# Fitting a nanobody to an N-acetyltransferase

The site on this N-acetyltransferase from a Tissierellia bacterium mixes greasy side chains with charged groups and polar backbone. A nanobody has to cover the nonpolar parts without stranding polar atoms away from both water and hydrogen-bond partners.

Target sequence: MKFVRGNYCIYVGYHESDNQAAIRYRDYKDGVKEVYDTVVKSQLSGQGIGKKLVAEMADLARDEGFKIYPTCPYAGKVMLGNPEYEDVLYLG

Starting nanobody: QVQLQESGGGLVMTGGSLRLSCAVSGRTDDDLFMAWFRQAPGKEREFVSGMMWDGGTTYSADSVKDRFTISRDKTKNTVYLQMNSLKPEDTAVYYCAAFRFGVGVLIKDASSYDYWGQGTQVTVSS

Backbone model:
Amino acid sequence: MKFVRGNYCIYVGYHESDNQAAIRYRDYKDGVKEVYDTVVKSQLSGQGIGKKLVAEMADLARDEGFKIYPTCPYAGKVMLGNPEYEDVLYLG
Amino acid sequence: QVQLQESGGGLVMTGGSLRLSCAVSGRTDDDLFMAWFRQAPGKEREFVSGMMWDGGTTYSADSVKDRFTISRDKTKNTVYLQMNSLKPEDTAVYYCAAFRFGVGVLIKDASSYDYWGQGTQVTVSS
Repeated sequence: MKFVRGNYCIYVGYHESDNQAAIRYRDYKDGVKEVYDTVVKSQLSGQGIGKKLVAEMADLARDEGFKIYPTCPYAGKVMLGNPEYEDVLYLG
Repeated sequence: QVQLQESGGGLVMTGGSLRLSCAVSGRTDDDLFMAWFRQAPGKEREFVSGMMWDGGTTYSADSVKDRFTISRDKTKNTVYLQMNSLKPEDTAVYYCAAFRFGVGVLIKDASSYDYWGQGTQVTVSS
């Protein structure tokens, strides 16, 4: 399974606008990106792809030096539920 | 949809311990985040500690880290705050609060929380 860093997204599939799974973000404030959407199409469900997208997003944040503000309910629950993400969470 | 009621506050000496309880009633499910806030006279409410109702990682303000521990008991529908090594600076009204995941997860920001208890006074004397 190959995760591709696109323009304001990380995805699995043919293209950033045509894919089977994606996590999407946008600028929120200086040093902070908002993760607003995490989608895994049904043909990929049950394989832990959503959690892997969050992990890839966290690695991107570490690589580029920003914090994540997860407004997507899925990403929020995954990140707040795992101490691995404490270093990249923007908590206010 | 969710109601919160704190108890366990009181007067305690510096260095002492106290355990706060928050009774949780109504619809409780795995998307609820629980937290304790406190408000000292003349100050804004500040985040103390929080955790998912479902369990896992706990979060605490630096000023109370290693002294205060949040926990919960799903069978009793209760969230606890164990407060050890209390200092006069810990004197405040303590509030239990909760939100459901949907919009924003700034767990340290009181404006993120939809449900609040009425508060319980903790007074730490010298």

All structures here, and all gains, losses and ties, are computed estimates rather than measurements. Residues are numbered sequentially along each chain, without an antibody numbering scheme. Each step mutates the nanobody's binding loops (CDR1, CDR2 and CDR3) in the baseline, the best design so far.

## Step 1: G104S and L106I

Q: The starting nanobody has no reliable placement on the target, so CDR3's Gly104 and Leu106 have no known contacts. Is predicted binding stronger or weaker with G104S and L106I?

A: Weaker, and the placement stays uncertain. Both mutations narrow the backbone's options, which may disfavor a useful loop shape.

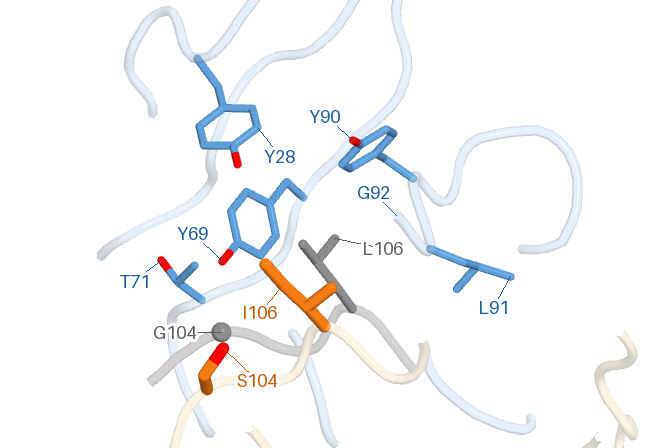
G104S and L106I, with old side chains gray, new ones orange and target residues, including Tyr69, Thr71 and Leu91, blue. Each close-up shows one of several predicted models, with close polar atoms joined by dashes; only those that persist from model to model count as bonds in the text.

## Step 2: G104D and L106M

Q: At the same positions, G104D adds a negative charge and L106M a more flexible chain. Is the variant predicted to bind more tightly or more loosely than the baseline?

A: More loosely. Without a dependable model of the complex, neither mutation can be singled out.

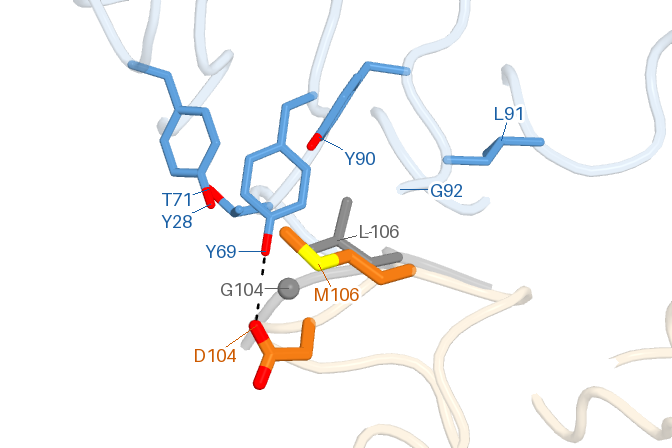
G104D and L106M, with target residues including Tyr69, Thr71 and Leu91.

## Step 3: F33Y and T57D

Q: F33Y adds a hydroxyl in CDR1 and T57D a carboxylate in CDR2, where contacts are unknown. Do they tighten or loosen the modelled complex?

A: They loosen it. Polar groups are costly to bury, but no trustworthy structure confirms that explanation.

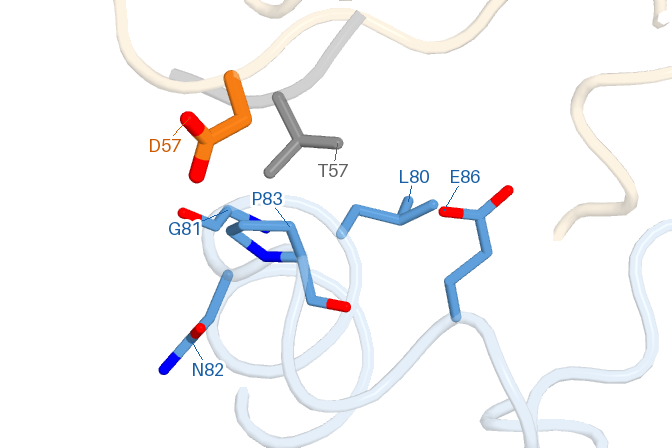
T57D, with target residues including Gly81, Asn82 and Glu86.

## Step 4: T57Q and G102S

Q: Neither CDR2's Thr57 nor CDR3's Gly102 has an established partner. Would T57Q with G102S set predicted binding back?

A: No, it is more like standing still, and the baseline is kept. These uncharged polar replacements seem tolerated together, though the placement remains unresolved.

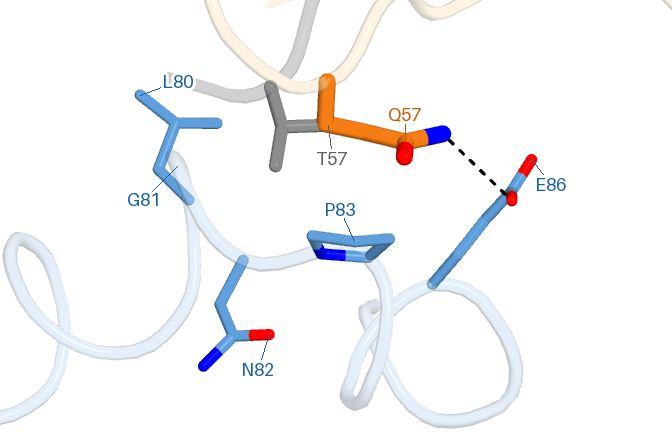
T57Q, with target residues including Gly81, Pro83 and Glu86.

## Step 5: I107E

Q: I107E makes CDR3's greasy Ile107, whose contacts are undetermined, acidic. Is computed binding stronger or weaker?

A: Weaker. No reliable contacts emerge, but this lone mutation suggests that the position prefers a nonpolar side chain to a negative charge.

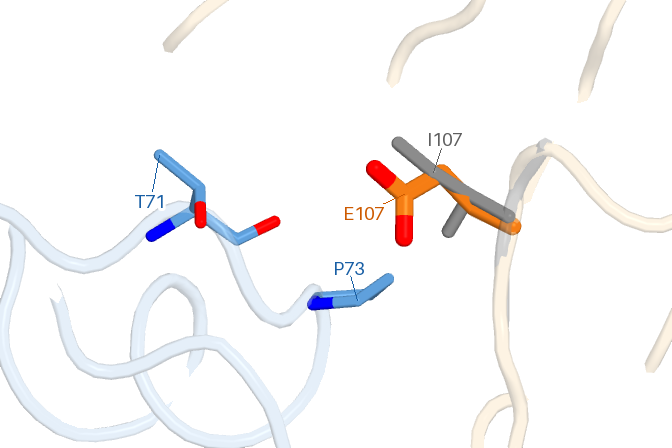
I107E, with the old binder laid onto the new pose, and target Thr71 and Pro73.

## Step 6: T58N and L106D

Q: T58N puts an amide in CDR2 and L106D an acid in CDR3, both at positions without defined contacts. Is a tighter or a looser binder expected?

A: A looser one, again with no settled placement. Losing leucine's shape may matter, although T58N could also contribute.

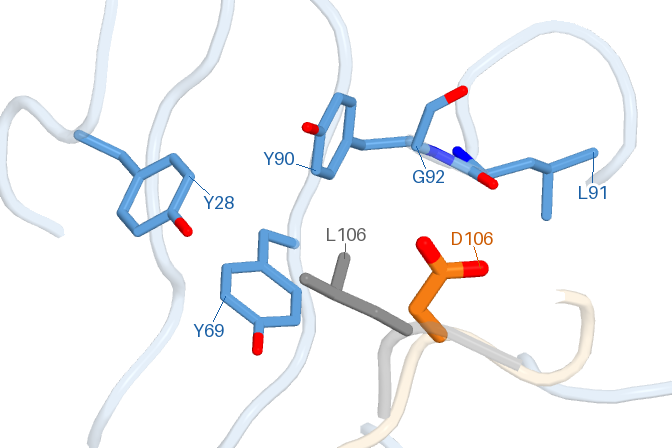
L106D, with target residues including Tyr69, Tyr90 and Leu91.

## Step 7: F101E and L106I

Q: In the still unplaced CDR3, F101E trades a ring for a charge and L106I moves a branch point. Does the modelled complex tighten or loosen?

A: It loosens. L106I has now appeared in two losing pairs, but never alone, so the cause stays open.

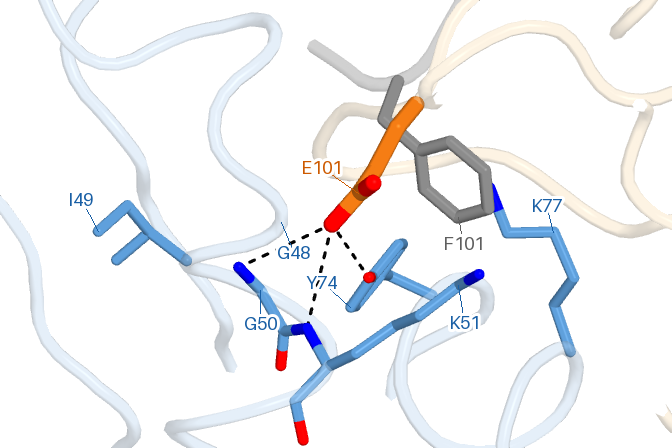
F101E, with the old binder laid onto the new pose, and target residues including Lys51, Tyr74 and Lys77.

## Step 8: M52G and I107F

Q: M52G removes a CDR2 side chain and I107F enlarges one in CDR3, neither with known partners. Is this a predicted setback?

A: Yes, computed binding worsens. A cavity or a crowded ring could be responsible, but the geometry is too uncertain to tell.

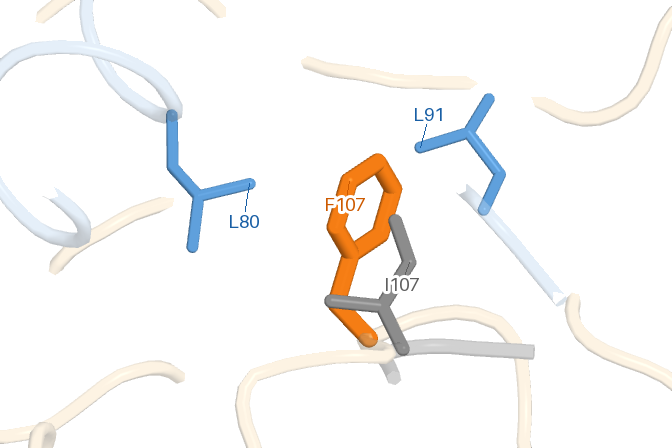
I107F, with target Leu80 and Leu91.

## Step 9: F33M and Y59H

Q: F33M in CDR1 and Y59H in CDR2 replace large aromatic residues whose contacts are unresolved. Is predicted binding stronger or weaker?

A: Weaker. Smaller side chains may offer less packing surface, though there are no firm contacts to check this against.

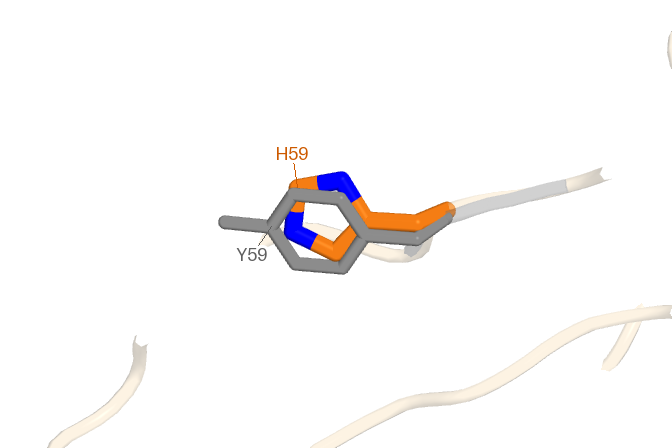
Y59H, with the old binder laid onto the new pose and no target residue close enough to draw.

## Step 10: D31Y and L106W

Q: D31Y in CDR1 and L106W in CDR3 add large rings at positions without assigned contacts. Is the modelled variant tighter or looser than the baseline?

A: Looser, and still not reliably placed. Extra aromatic surface apparently does not suffice.

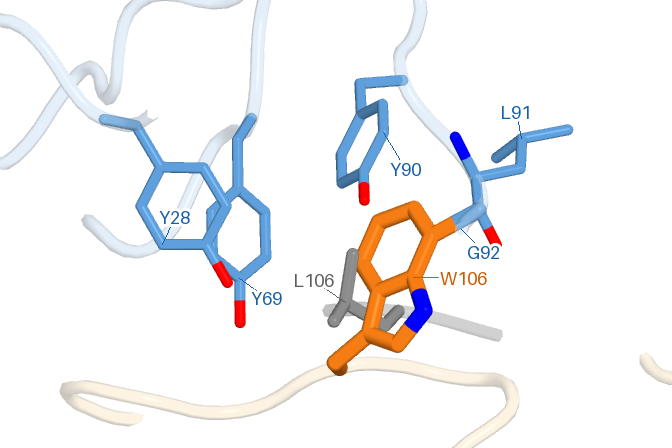
L106W, with target residues including Tyr28, Tyr69 and Tyr90.

## Step 11: V103P and A110S

Q: CDR3's Val103 and Ala110 have no established contacts. Do V103P and A110S tighten or loosen the modelled complex?

A: They tighten it, and both enter the baseline. The nanobody now has a credible placement, with its Pro103 resting against target Thr71 and Pro73, while its Ser110 makes no lasting contact. Proline restricts the backbone and may hold CDR3 in a binding shape, although its effect is not separated from that of A110S.

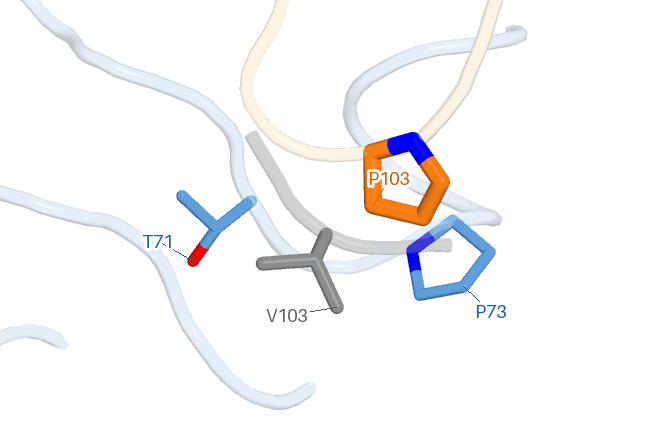
V103P, with target Thr71 and Pro73.

## Step 12: P103H and K108D

Q: In CDR3, Pro103 touches target Thr71 and Pro73, while Lys108 lies against target Leu91 and shares a backbone hydrogen bond with it. Would P103H with K108D set predicted binding back?

A: Yes, severely, and the defined placement is lost. Releasing proline's constraint, reversing the charge at 108, or both may unsettle the loop.

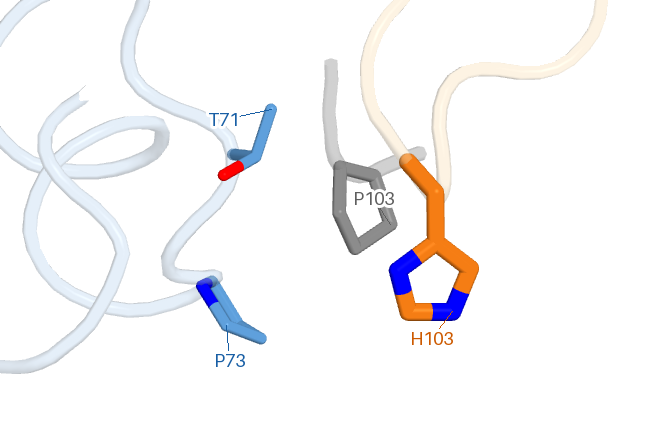
P103H, with the variant laid onto the earlier design's pose, and target Thr71 and Pro73.

## Step 13: R100H

Q: CDR3's Arg100 has no persistent contact with the target. Is predicted binding stronger or weaker with R100H?

A: Weaker, and the placement becomes uncertain. Direct contacts do not explain this, so an effect on loop shape is one possibility.

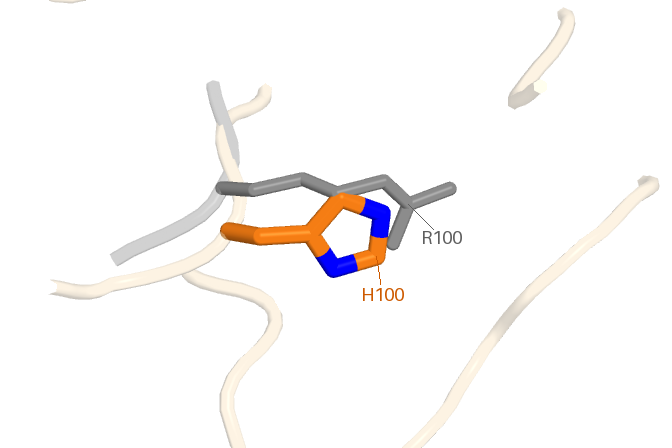
R100H, with no target residue close enough to draw.

## Step 14: Y59I

Q: CDR2's Tyr59 sits against target Leu80 and Leu91 and hydrogen-bonds to the backbone of target Gly81. Is Y59I predicted to bind more tightly or more loosely?

A: More loosely, with no dependable placement. Isoleucine is greasy but has neither tyrosine's reach nor its hydroxyl, so it probably cannot combine packing with hydrogen bonding.

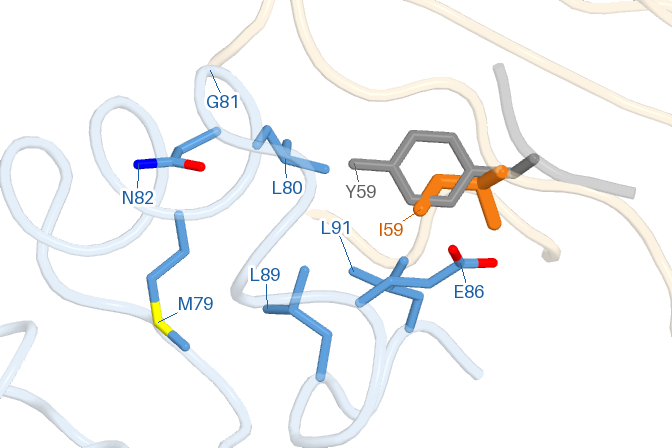
Y59I, with target residues including Leu80, Gly81 and Leu91.

## Step 15: Y59L and F101M

Q: The nanobody's Tyr59 engages target Leu80, Gly81 and Leu91, and its Phe101 covers target Gly76 and Leu80. Do Y59L and F101M tighten or loosen the modelled complex?

A: They loosen it greatly, leaving no reliable contacts. Removing two rings from around target Leu80 plausibly dismantles a shared hydrophobic patch.

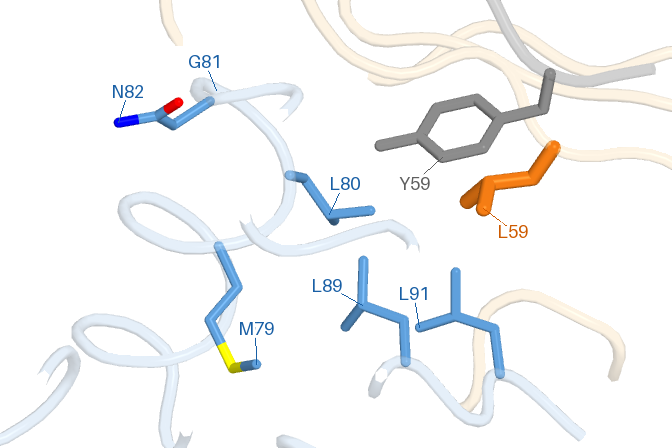
Y59L, with target residues including Leu80, Gly81 and Leu91.

## Step 16: G102K and K108R

Q: In CDR3, Gly102 has no stable target contact, while Lys108 meets target Leu91 through packing and a backbone hydrogen bond. Would G102K with K108R set predicted binding back?

A: No, it is a large advance, and both join the baseline. Arg108 keeps the Leu91 contacts and also reaches target Gly92, while Lys102 finds no steady partner. The nanobody's Phe33 and Met52 now lie against target Leu80, and its Tyr59 reaches target Leu89.

In exchange, the nanobody loses hydrogen bonds from Thr57 to target Gly81 and from Gly104 to target Pro70, and its Pro103 leaves target Thr71. The gain may reflect a shift toward better hydrophobic packing, but it cannot be credited to either mutation alone.

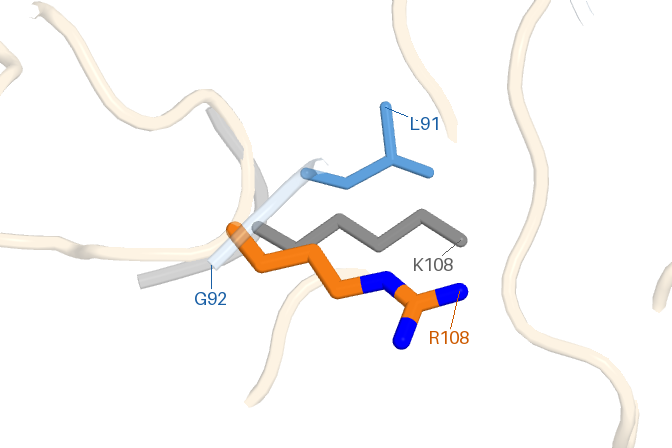
K108R, with target Leu91 and Gly92.

## Step 17: R100H

Q: Arg100 still has no lasting target contact in a CDR3 that now carries Lys102 and Arg108. Is predicted binding stronger or weaker with R100H?

A: Stronger, and R100H is carried forward. His100 has no steady contact either, and the nanobody's Phe101 loses touch with target Leu80, so contacts do not explain the gain. The same mutation hurts in step 13, which shows that context matters. Perhaps the loop benefits from one positive charge in this stretch, and Lys102 now supplies it.

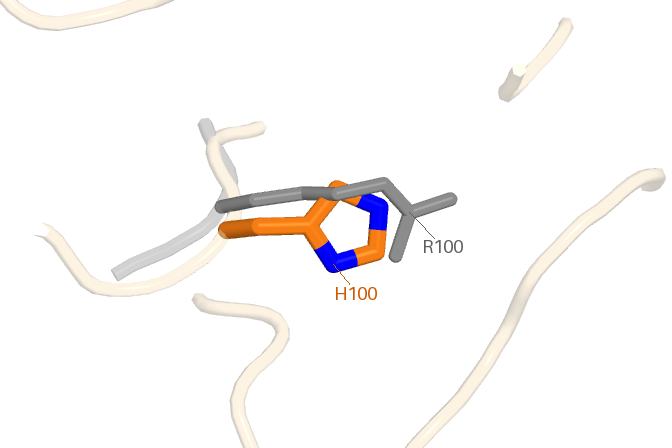
R100H, with no target residue near enough to show.

## Step 18: F101L and G104M

Q: CDR3's Phe101 rests on target Gly76 and Lys77, and the backbone of its Gly104 hydrogen-bonds to target Tyr69. Do F101L and G104M give a tighter or a looser predicted binder?

A: A far looser one. Leu101 keeps only Lys77, while Met104 retains the hydrogen bond and adds packing against target Thr71. The nanobody's Thr57 gains a hydrogen bond to target Gly81, and its Ile107 meets target Leu80. Losing the flat ring or glycine's backbone freedom may outweigh these additions.

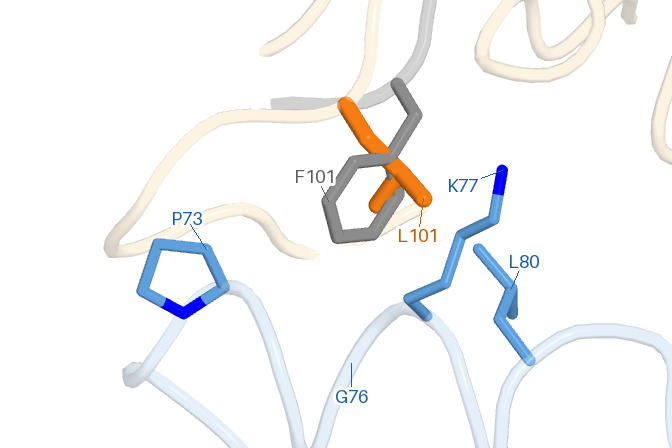
F101L, with target Pro73, Gly76, Lys77 and Leu80.

## Step 19: F101I and P103I

Q: The nanobody's Phe101 touches target Gly76 and Lys77, and its Pro103 touches target Pro73. Do F101I and P103I tighten or loosen the modelled complex?

A: They loosen it greatly. Ile101 contacts target Pro73, Lys77 and Leu80 but misses Gly76. Ile103 still meets Pro73, and the nanobody's Ile107 gains Leu80. Isoleucine probably reproduces neither a ring's flat fit over glycine nor proline's rigidity, despite the added contacts.

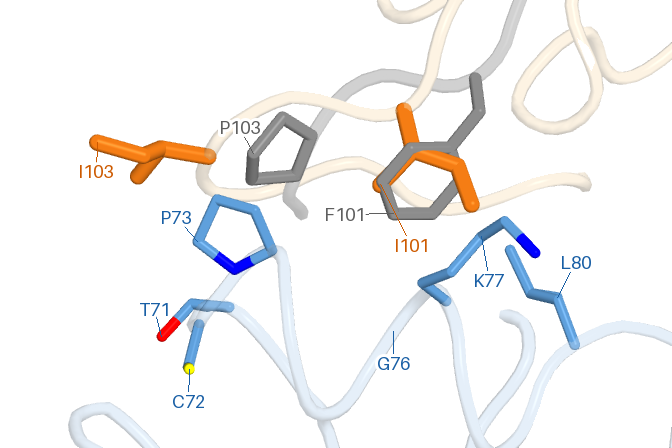
F101I and P103I, with target residues including Pro73, Gly76, Lys77 and Leu80.

## The resulting design

The best design is the baseline from step 17, carrying R100H, G102K, V103P, K108R and A110S. It is predicted to bind far better than the start, with a confidently modelled interface.

Final nanobody: QVQLQESGGGLVMTGGSLRLSCAVSGRTDDDLFMAWFRQAPGKEREFVSGMMWDGGTTYSADSVKDRFTISRDKTKNTVYLQMNSLKPEDTAVYYCAAFHFKPGVLIRDSSSYDYWGQGTQVTVSS

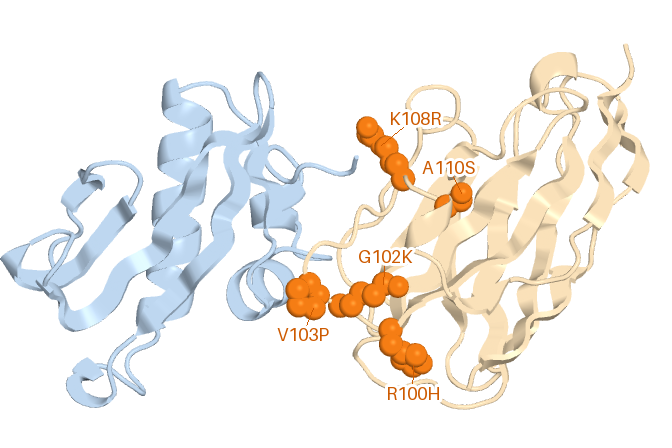
The whole final complex, with the target pale blue, the binder pale orange and side chains that differ from the start as orange spheres.

## What this target wants from a binder

The predictions favor nonpolar cover for target Leu80 and Leu91, bordered by hydrogen bonds to the target's backbone. The nanobody's Phe33, Met52 and Tyr59 gather around Leu80. Tyrosine suits position 59, where it also reaches target Leu89 and Leu91 and bonds to Gly81. The nanobody's small, polar Thr57 lies along target Gly81 to Pro83 and hydrogen-bonds to Gly81 and Glu86.

In CDR3, the models favor an aromatic ring at 101 against target Gly76 and Lys77, proline at 103 against target Pro73, and glycine at 104, whose backbone bonds to target Tyr69. Leucine at 106 fits against target Tyr69 and Tyr90 to Gly92. The nanobody's Ile107 and Arg108 both pack against target Leu91 and pair with its backbone. Its His100 and Lys102 are favored together, despite having no steady target contact.

The predictions argue most directly against isoleucine at 59 and glutamate at 107, each tested alone. Every variant that replaces the nanobody's Phe33, Phe101, Pro103, Gly104 or Leu106 also fares worse, though always with a second mutation. Extra contacts do not guarantee better computed binding, and a mutation's effect can reverse once its neighbors change.